The target is a MarR family transcriptional regulator from a bacterium of the FCB group. The binding site spans several of its helices and a short loop, and mixes hydrophobic patches with charged side chains.

Target sequence: MNENGSPSLEGALDADTAAALQLWVVLNRALRAVAEHARRDLERHGLGPTEFAVLEVLYHRGALTLGEVGERVLLTSGSITYVADKLQQRGLLERRTCAADRRVCYADLTSEGRSRIAEIFPQHAQALCHVMDGLTTEEKRIATALLKRLGHHARDAR

The binder is a 64-residue minibinder with three helices.

Starting sequence: MSIFEEAQEAIDRIGPENPDLRDEYYERAEMYDKLWDEPDDSYELYLKVLNYLDLLNQIIKLAR

Modelled complex:
Amino acid sequence: MNENGSPSLEGALDADTAAALQLWVVLNRALRAVAEHARRDLERHGLGPTEFAVLEVLYHRGALTLGEVGERVLLTSGSITYVADKLQQRGLLERRTCAADRRVCYADLTSEGRSRIAEIFPQHAQALCHVMDGLTTEEKRIATALLKRLGHHARDAR
Amino acid sequence: MSIFEEAQEAIDRIGPENPDLRDEYYERAEMYDKLWDEPDDSYELYLKVLNYLDLLNQIIKLAR
Repeated sequence: MNENGSPSLEGALDADTAAALQLWVVLNRALRAVAEHARRDLERHGLGPTEFAVLEVLYHRGALTLGEVGERVLLTSGSITYVADKLQQRGLLERRTCAADRRVCYADLTSEGRSRIAEIFPQHAQALCHVMDGLTTEEKRIATALLKRLGHHARDAR
Repeated sequence: MSIFEEAQEAIDRIGPENPDLRDEYYERAEMYDKLWDEPDDSYELYLKVLNYLDLLNQIIKLAR
């Protein structure tokens, strides 16, 4: 035992360092918890996150080229083709070539796809809201601002 | 360990045997990093992030 009574690692850290380490831990845990709930909710509806994202963008935007879909949901050209194939096999998405340019491939929802996502989206939005009910609307806004400032500083410090 | 660190360790381990997945991982990581500069609406940004995290989880699970 030393004379200043510093018996633990936690007691040896200054307050700012201790706060930073705690923030790191809760940031990681919160991200994983929320993302897992979102994934499980979509799985309950028979969709993976990628499939949901593709259907939802088409629902809101209408028919898009596969390239446009990929940009809007963060998918590579190879991955968008794979996902579109799976959704087409499930009867949720259809594809067609543009008569004016056969290199252009459009994706659009089938009537079943449109009906399915119209039913799922409000339920998923509700589920996401519920997982974050530990914070008020204003607290969510404050957290967003703080995390953006944290992230910009961390990115610039690279 | 963060999910990002876990996914990187996983791709380092399985990437040599899965070159297409390794290429996908790095390409989508670059796209994800560029999100800082994009003025997307909140919902489309949510979809992008959700989809990216799903890739990371799939890689982690495959490596187990």

At the outset, the binder's second helix runs along the target loop L74, L75 and T76, and reaches target R155. Its third helix lies across target P49, T50, F52, A53 and E56, extending to F121 and H124, while its N-terminal end meets target W24, L31 and R32. All structures and effects of edits described here are inferred by computation, not measured.

## Variant 1: L35F and Y46M

Binder L35 rests against target L74, while binder Y46 hydrogen-bonds to target H124 and lies against H124 and L128. Under the variant with L35F and Y46M, interaction with the target is predicted to be disfavoured, so neither edit is kept.

F35 still meets L74, but M46 loses H124 and only grazes L128. Losing the tyrosine's ring and hydroxyl is the likelier cause, though the edits are not tested separately.

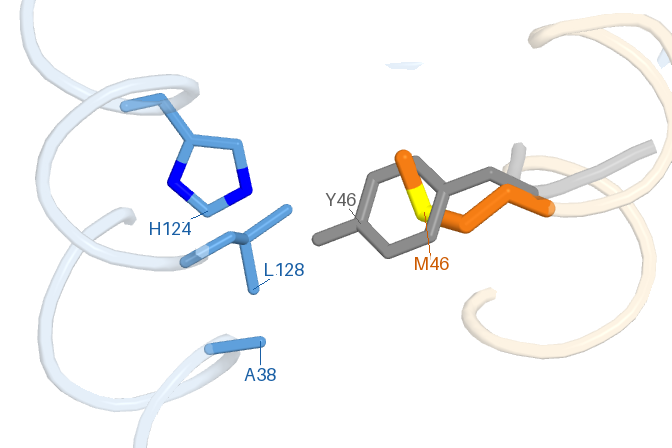
Y46M near target A38, H124 and L128, with the old side chain in gray, the new one in orange and target residues in blue. These views use one predicted model apiece and draw its polar contacts as dashes; a bond that most other predictions lack is treated as absent in the text.

## Variant 2: I3Q

Binder I3, in the first helix, only brushes target N28, L31 and R32. When introduced into this binder, I3Q has essentially no predicted effect on binding, and it is not adopted.

The glutamine finds no stable partner. The isoleucine probably contributes too little to be missed.

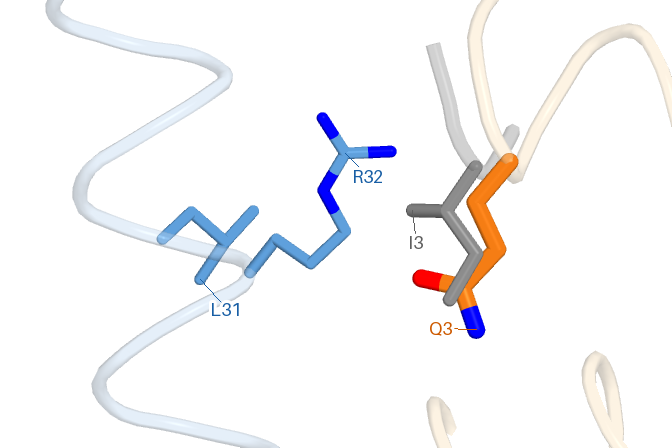
I3Q beside target L31 and R32.

## Variant 3: F4L

The ring of binder F4 sits against target L31. In terms of binding the target, F4L presumably leaves the binder on par with the best design so far, which is still the starting sequence.

The smaller leucine no longer holds L31, and binder Y43 picks up target H60. Either the L31 contact is worth little or the new one offsets it. F4 stays.

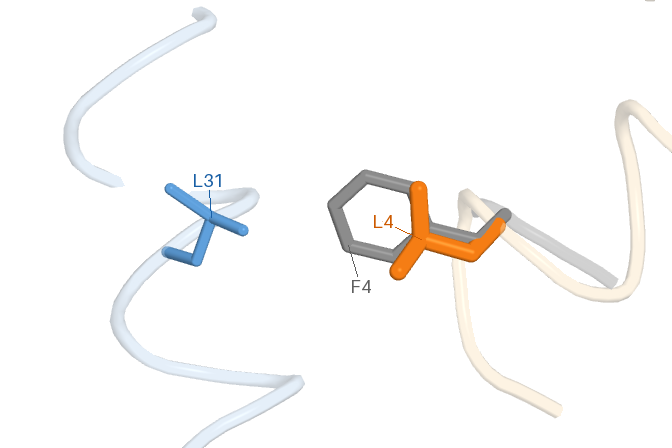
F4L beside target L31.

## Variant 4: D33Y, Y43N and K48L

Binder D33 grazes target R155, Y43 lies against target E56 and F121, and K48 runs along target R72, V73 and L74. When D33Y, Y43N and K48L are introduced into the best design so far, predicted binding declines, and all are discarded.

Y33 has no lasting contact, N43 keeps the tyrosine's partners, and L48 loses R72. Binder L50 gains target A35 and A38, but binder E24 loses its hydrogen bonds to target T76 and S79, and binder R28 leaves T76. A looser hold around the loop may explain the decline, though no single edit can be blamed.

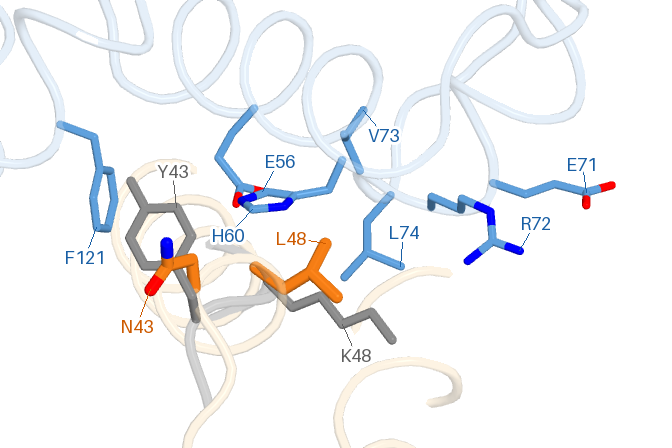
K48L and Y43N among target E56, H60, R72, V73, L74 and F121.

## Variant 5: Y32D

Binder Y32, in the second helix, covers target L74. What Y32D does to modelled binding is weaken it, so the tyrosine stays.

D32 makes no stable contact, and binder R28 slips off target T76, although binder Y43 gains target H60. A short, charged side chain is presumably a poor substitute for a ring beside a leucine.

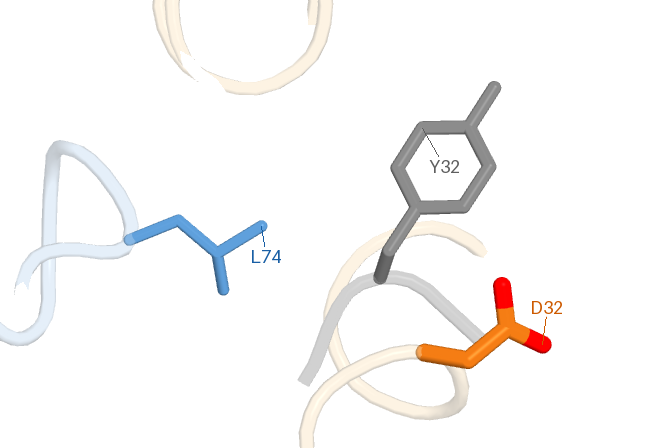
Y32D beside target L74.

## Variant 6: S2I, K48F and N51L

Binder S2 touches target W24, and K48 lies along target R72, V73 and L74. Binder N51 hydrogen-bonds to target T50 and the backbone of V73 and L74. If the binder takes on S2I, K48F and N51L, its engagement with the target is expected to be impaired. None is carried forward.

I2 adds target N28, and L51 trades hydrogen bonds for packing against target P49, T50, A53 and V73. F48 keeps only L74, while binder E24 and E27 let go of target T76. The bulkier residues may displace the binder from the loop, but their individual effects are unknown.

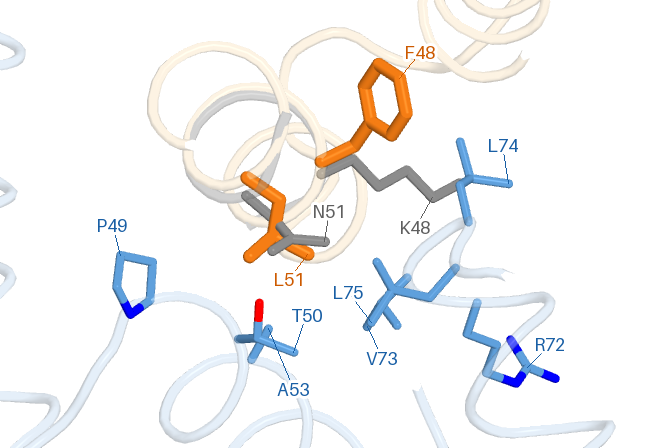
N51L and K48F among target P49, T50, A53, R72, V73 and L74.

## Variant 7: Y43I

Binder Y43, early in the third helix, contacts target E56 and F121. Under the Y43I variant, interaction with the target is predicted to be favoured, and this becomes the best design so far.

I43 keeps F121 and gives up E56. Binder L50 now reaches target F52, while the salt bridge from binder D37 to target R155 drops out. A compact hydrophobic side chain may let the helix settle more closely against the target's aromatic residues.

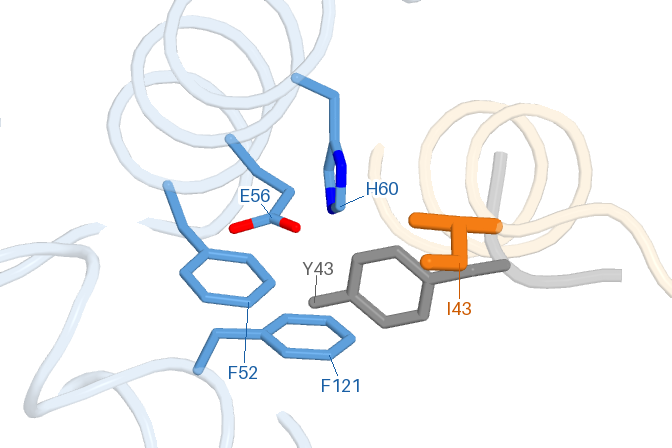
Y43I among target F52, E56, H60 and F121.

## Variant 8: Y32F and N51V

Binder Y32 covers target L74, and N51 now hydrogen-bonds to target T50 and the backbone of V73. When introduced into this binder, Y32F and N51V improve predicted binding, and both join Y43I.

F32 still covers L74, consistent with the ring being the useful part of the tyrosine. V51 nestles against target T50, V73 and L75, and binder D54 takes up a hydrogen bond to T50. Valine may fit this partly hydrophobic spot while aspartate satisfies the threonine's hydroxyl, though the gain belongs to the pair of edits.

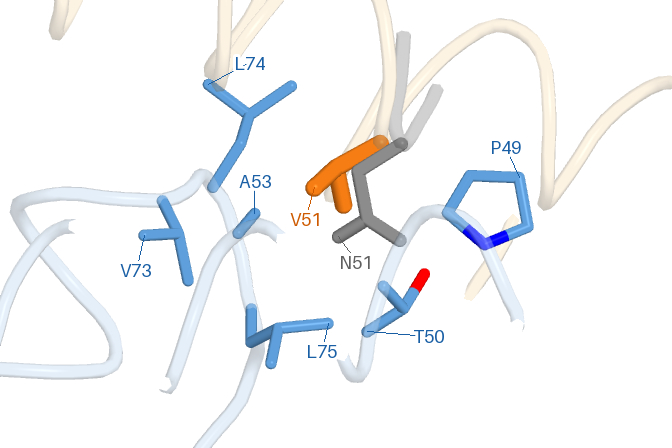
N51V among target P49, T50, A53, V73, L74 and L75.

## Variant 9: E5K, M31Y and K48M

Binder E5 grazes target W24, M31 rests against target L74, and K48 follows target R72, V73 and L74. In terms of binding the target, E5K, M31Y and K48M presumably make the binder far inferior to the best design so far. All are dropped.

K5 has no stable partner, M48 keeps the lysine's contacts, and Y31 scarcely reaches L74. Binder F32 loses L74, and binder R28 loses both T76 and its hydrogen bond to the L74 backbone. New contacts from binder K34 to L74 and I43 to target H60 apparently fail to compensate. The combination seems to unseat the second helix from the loop.

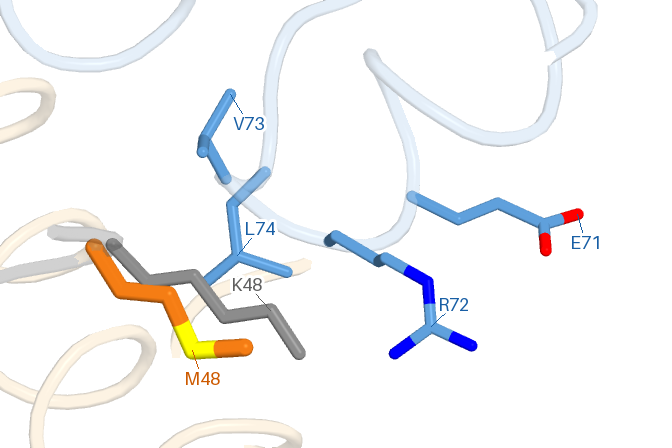
K48M beside target E71, R72, V73 and L74.

## Variant 10: E44D

Binder E44 forms salt bridges with target R61 and R72 and lies against V57 and R72. When E44D is introduced into the best design so far, computed binding holds steady, and E44 is retained.

The shorter aspartate loses the packing but keeps the salt bridges, while binder L47 picks up V57. Charge seems to matter more here than length.

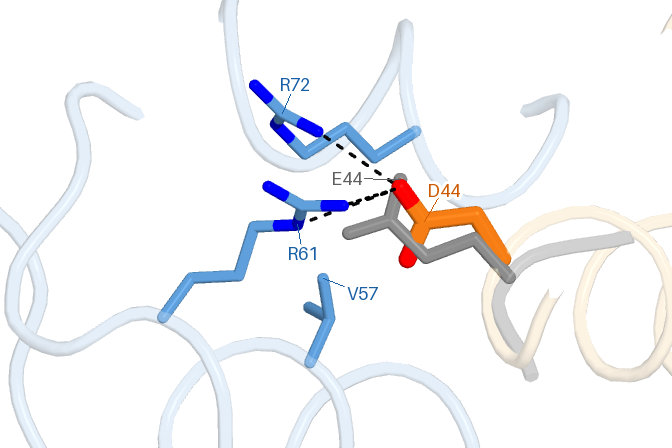
E44D near target V57, R61 and R72.

## Variant 11: S2N

Binder S2 now has only glancing contact with target W24, N28 and R32. What S2N does to predicted binding is leave it about as is, so it is not adopted.

N2 hydrogen-bonds to N28, but binder F4 loses target L31 and binder I43 loses target F121. These changes may cancel, and a hydrogen bond near an exposed chain end often adds little.

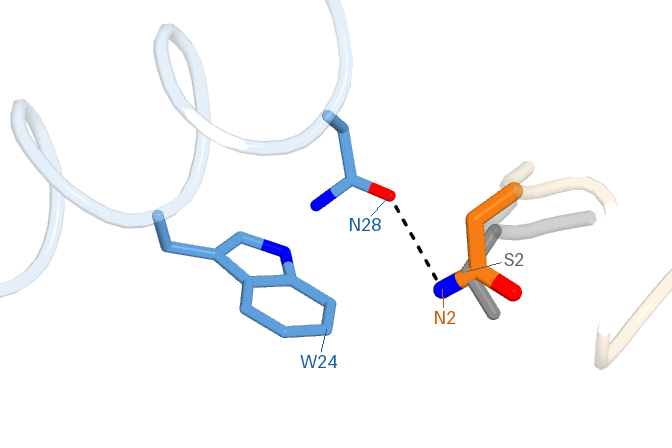
S2N beside target W24 and N28.

## Variant 12: M1E, E44M and Y52V

Binder M1 brushes target R32, E44 pairs with target R61 and R72, and Y52 leans on target L74. If the binder takes on M1E, E44M and Y52V, its engagement with the target will likely be impaired, and the edits are set aside.

E1 remains marginal. M44 touches target V57 and R72 but cannot form salt bridges, and V52 hardly reaches L74. Binder D40 also loses its salt bridge to target K148. Lost charge pairing and thinner cover over L74 are both plausible causes.

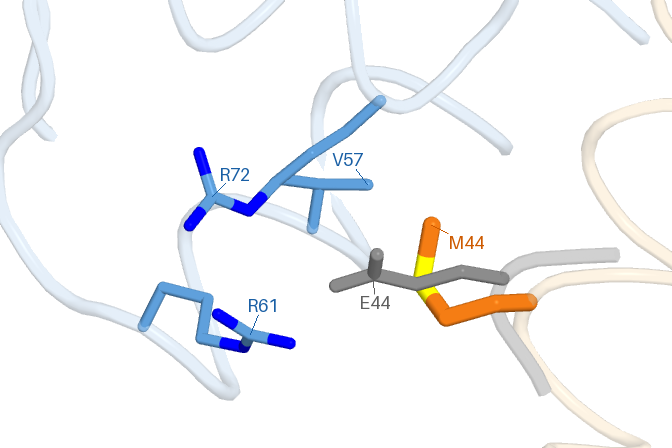
E44M near target V57, R61 and R72.

## Variant 13: M31R, E38Q and S42L

Binder M31 rests against target L74, whereas binder E38, in a loop, and S42, in the third helix, have no stable target contacts. Under the variant with M31R, E38Q and S42L, interaction with the target is predicted to be favoured, and all are carried forward.

R31 keeps L74 and hydrogen-bonds to the backbone of target G70 and L75. Arginine suits such a spot, with a hydrocarbon stem for the leucine and a tip that donates to backbone carbonyls. Binder K48 gains a hydrogen bond to the target R72 backbone and L47 gains target V57, while binder L35 and D40 lose target L74 and K148, respectively. Binder Q38 and L42 remain out of contact, making R31 the likeliest contributor, though indirect effects are possible.

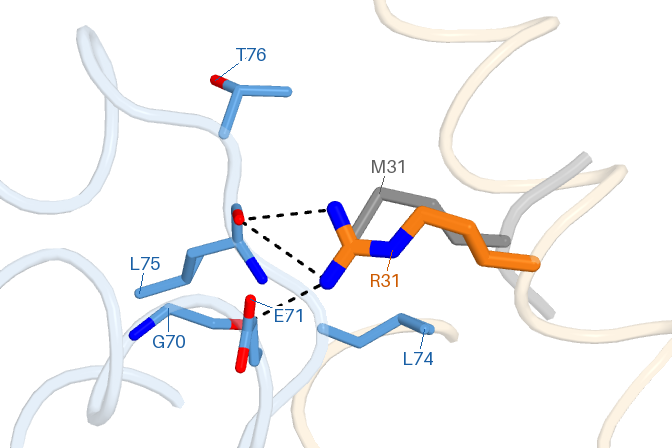
M31R beside target G70, E71, L74, L75 and T76.

## Variant 14: D41K

Binder D41, in the loop before the third helix, sits at the fringe of target H60 and R61. When introduced into this binder, D41K impairs modelled binding, so D41 stays.

The lysine puts positive charge near R61. Binder E44 loses its packing against target R72, L47 leaves target V57, and K48 loses its backbone hydrogen bond. Repulsion probably nudges this end of the helix away.

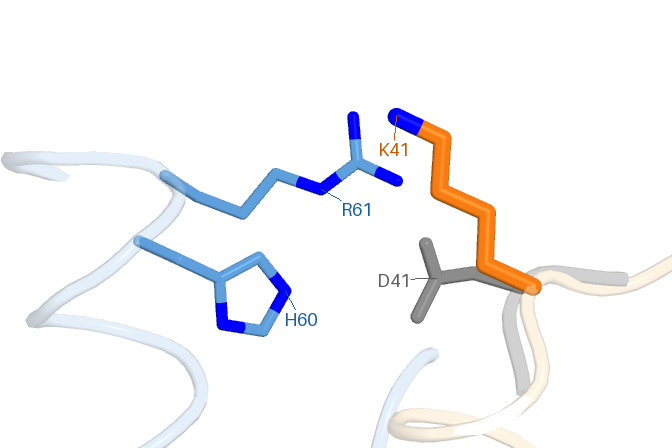
D41K near target H60 and R61.

## Variant 15: L47P

Binder L47, within the third helix, fills a pocket lined by target F52, A53, E56, V57 and V73. In terms of binding the target, L47P presumably makes the binder far inferior to the best design so far, and it is discarded.

P47 loses F52 and V73, and binder E44, K48 and Y52 lose packing against target R72, V73 and L74, respectively. Binder D33 and D40 gain salt bridges and Y46 reaches target F52, apparently to little avail. Proline lacks the backbone NH that a helix uses for hydrogen bonding, so it likely distorts the helix as well as underfilling the pocket.

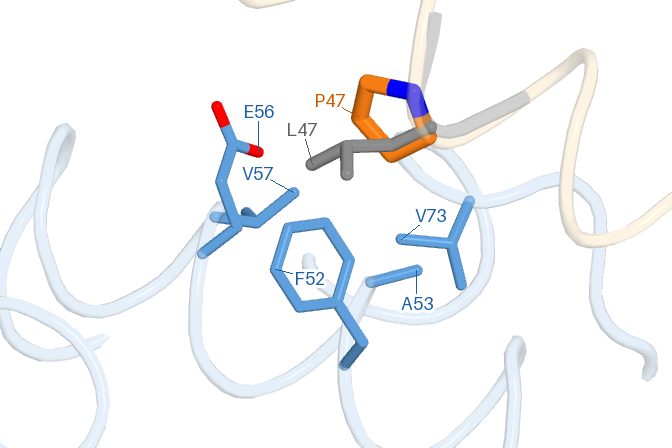
L47P among target F52, A53, E56, V57 and V73.

## Variant 16: E27S, D33Q and K48L

Binder E27 and D33 graze target T76 and R155, respectively. Binder K48 lies along target R72, V73 and L74 and hydrogen-bonds to the R72 backbone. When E27S, D33Q and K48L are introduced into the best design so far, predicted binding declines sharply, and none is kept.

S27 has no stable contact, Q33 stays marginal, and L48 loses R72 entirely. Binder R31 turns from the target L75 backbone toward E71, R28 shifts from target T76 onto L74, and E24 loses its hydrogen bond to T76. This rearrangement around the loop may be the cause. Every variant replacing K48 fares worse, but each includes other edits.

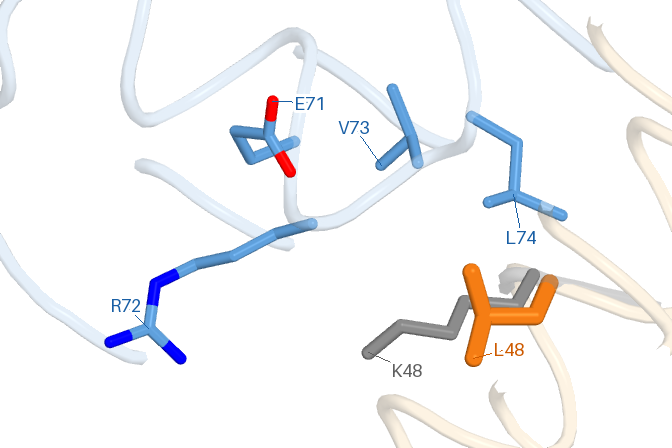
K48L beside target E71, R72, V73 and L74.

## What this target wants from a binder

The best design overall is variant 13, which carries M31R, Y32F, E38Q, S42L, Y43I and N51V. Its modelled interface is confident, and it is predicted to bind far better than the starting design.

Final sequence: MSIFEEAQEAIDRIGPENPDLRDEYYERAERFDKLWDQPDDLIELYLKVLVYLDLLNQIIKLAR

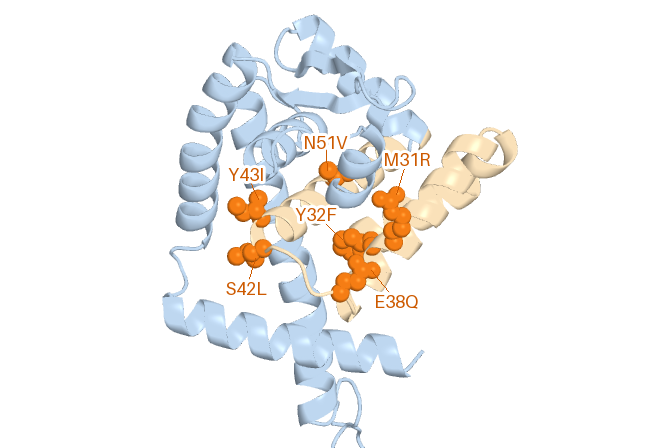
The final complex, with the target in pale blue, the binder in pale orange and side chains that differ from the start as orange spheres.

The predictions favor a binder that surrounds the target's L74 loop with both packing and hydrogen bonds. Aromatic rings at binder positions 32 and 52 cover L74, while the long side chains of R28, R31 and K48 bond to the backbone in and beside the loop. Binder E24 adds hydrogen bonds to target T76 and S79.

Along the third helix, they favor compact hydrophobic residues: isoleucine at 43 against target F121, leucine at 47 in the pocket by target F52, and valine at 51 by target V73 and L75. Polar partners flank these, with an acid of either length at 44 for target R61 and R72, tyrosine at 46 for target H124, and aspartate at 54 for target T50. Binder positions 2 to 4 appear tolerant of the edits tried.

The predictions argue against proline at 47, positive charge at 41 and aspartate at 32. With less certainty, since the edits come in groups, they also discourage hydrophobic replacements for E44 or K48, removal of Y46, and combinations that pull the second helix away from target L74 and T76.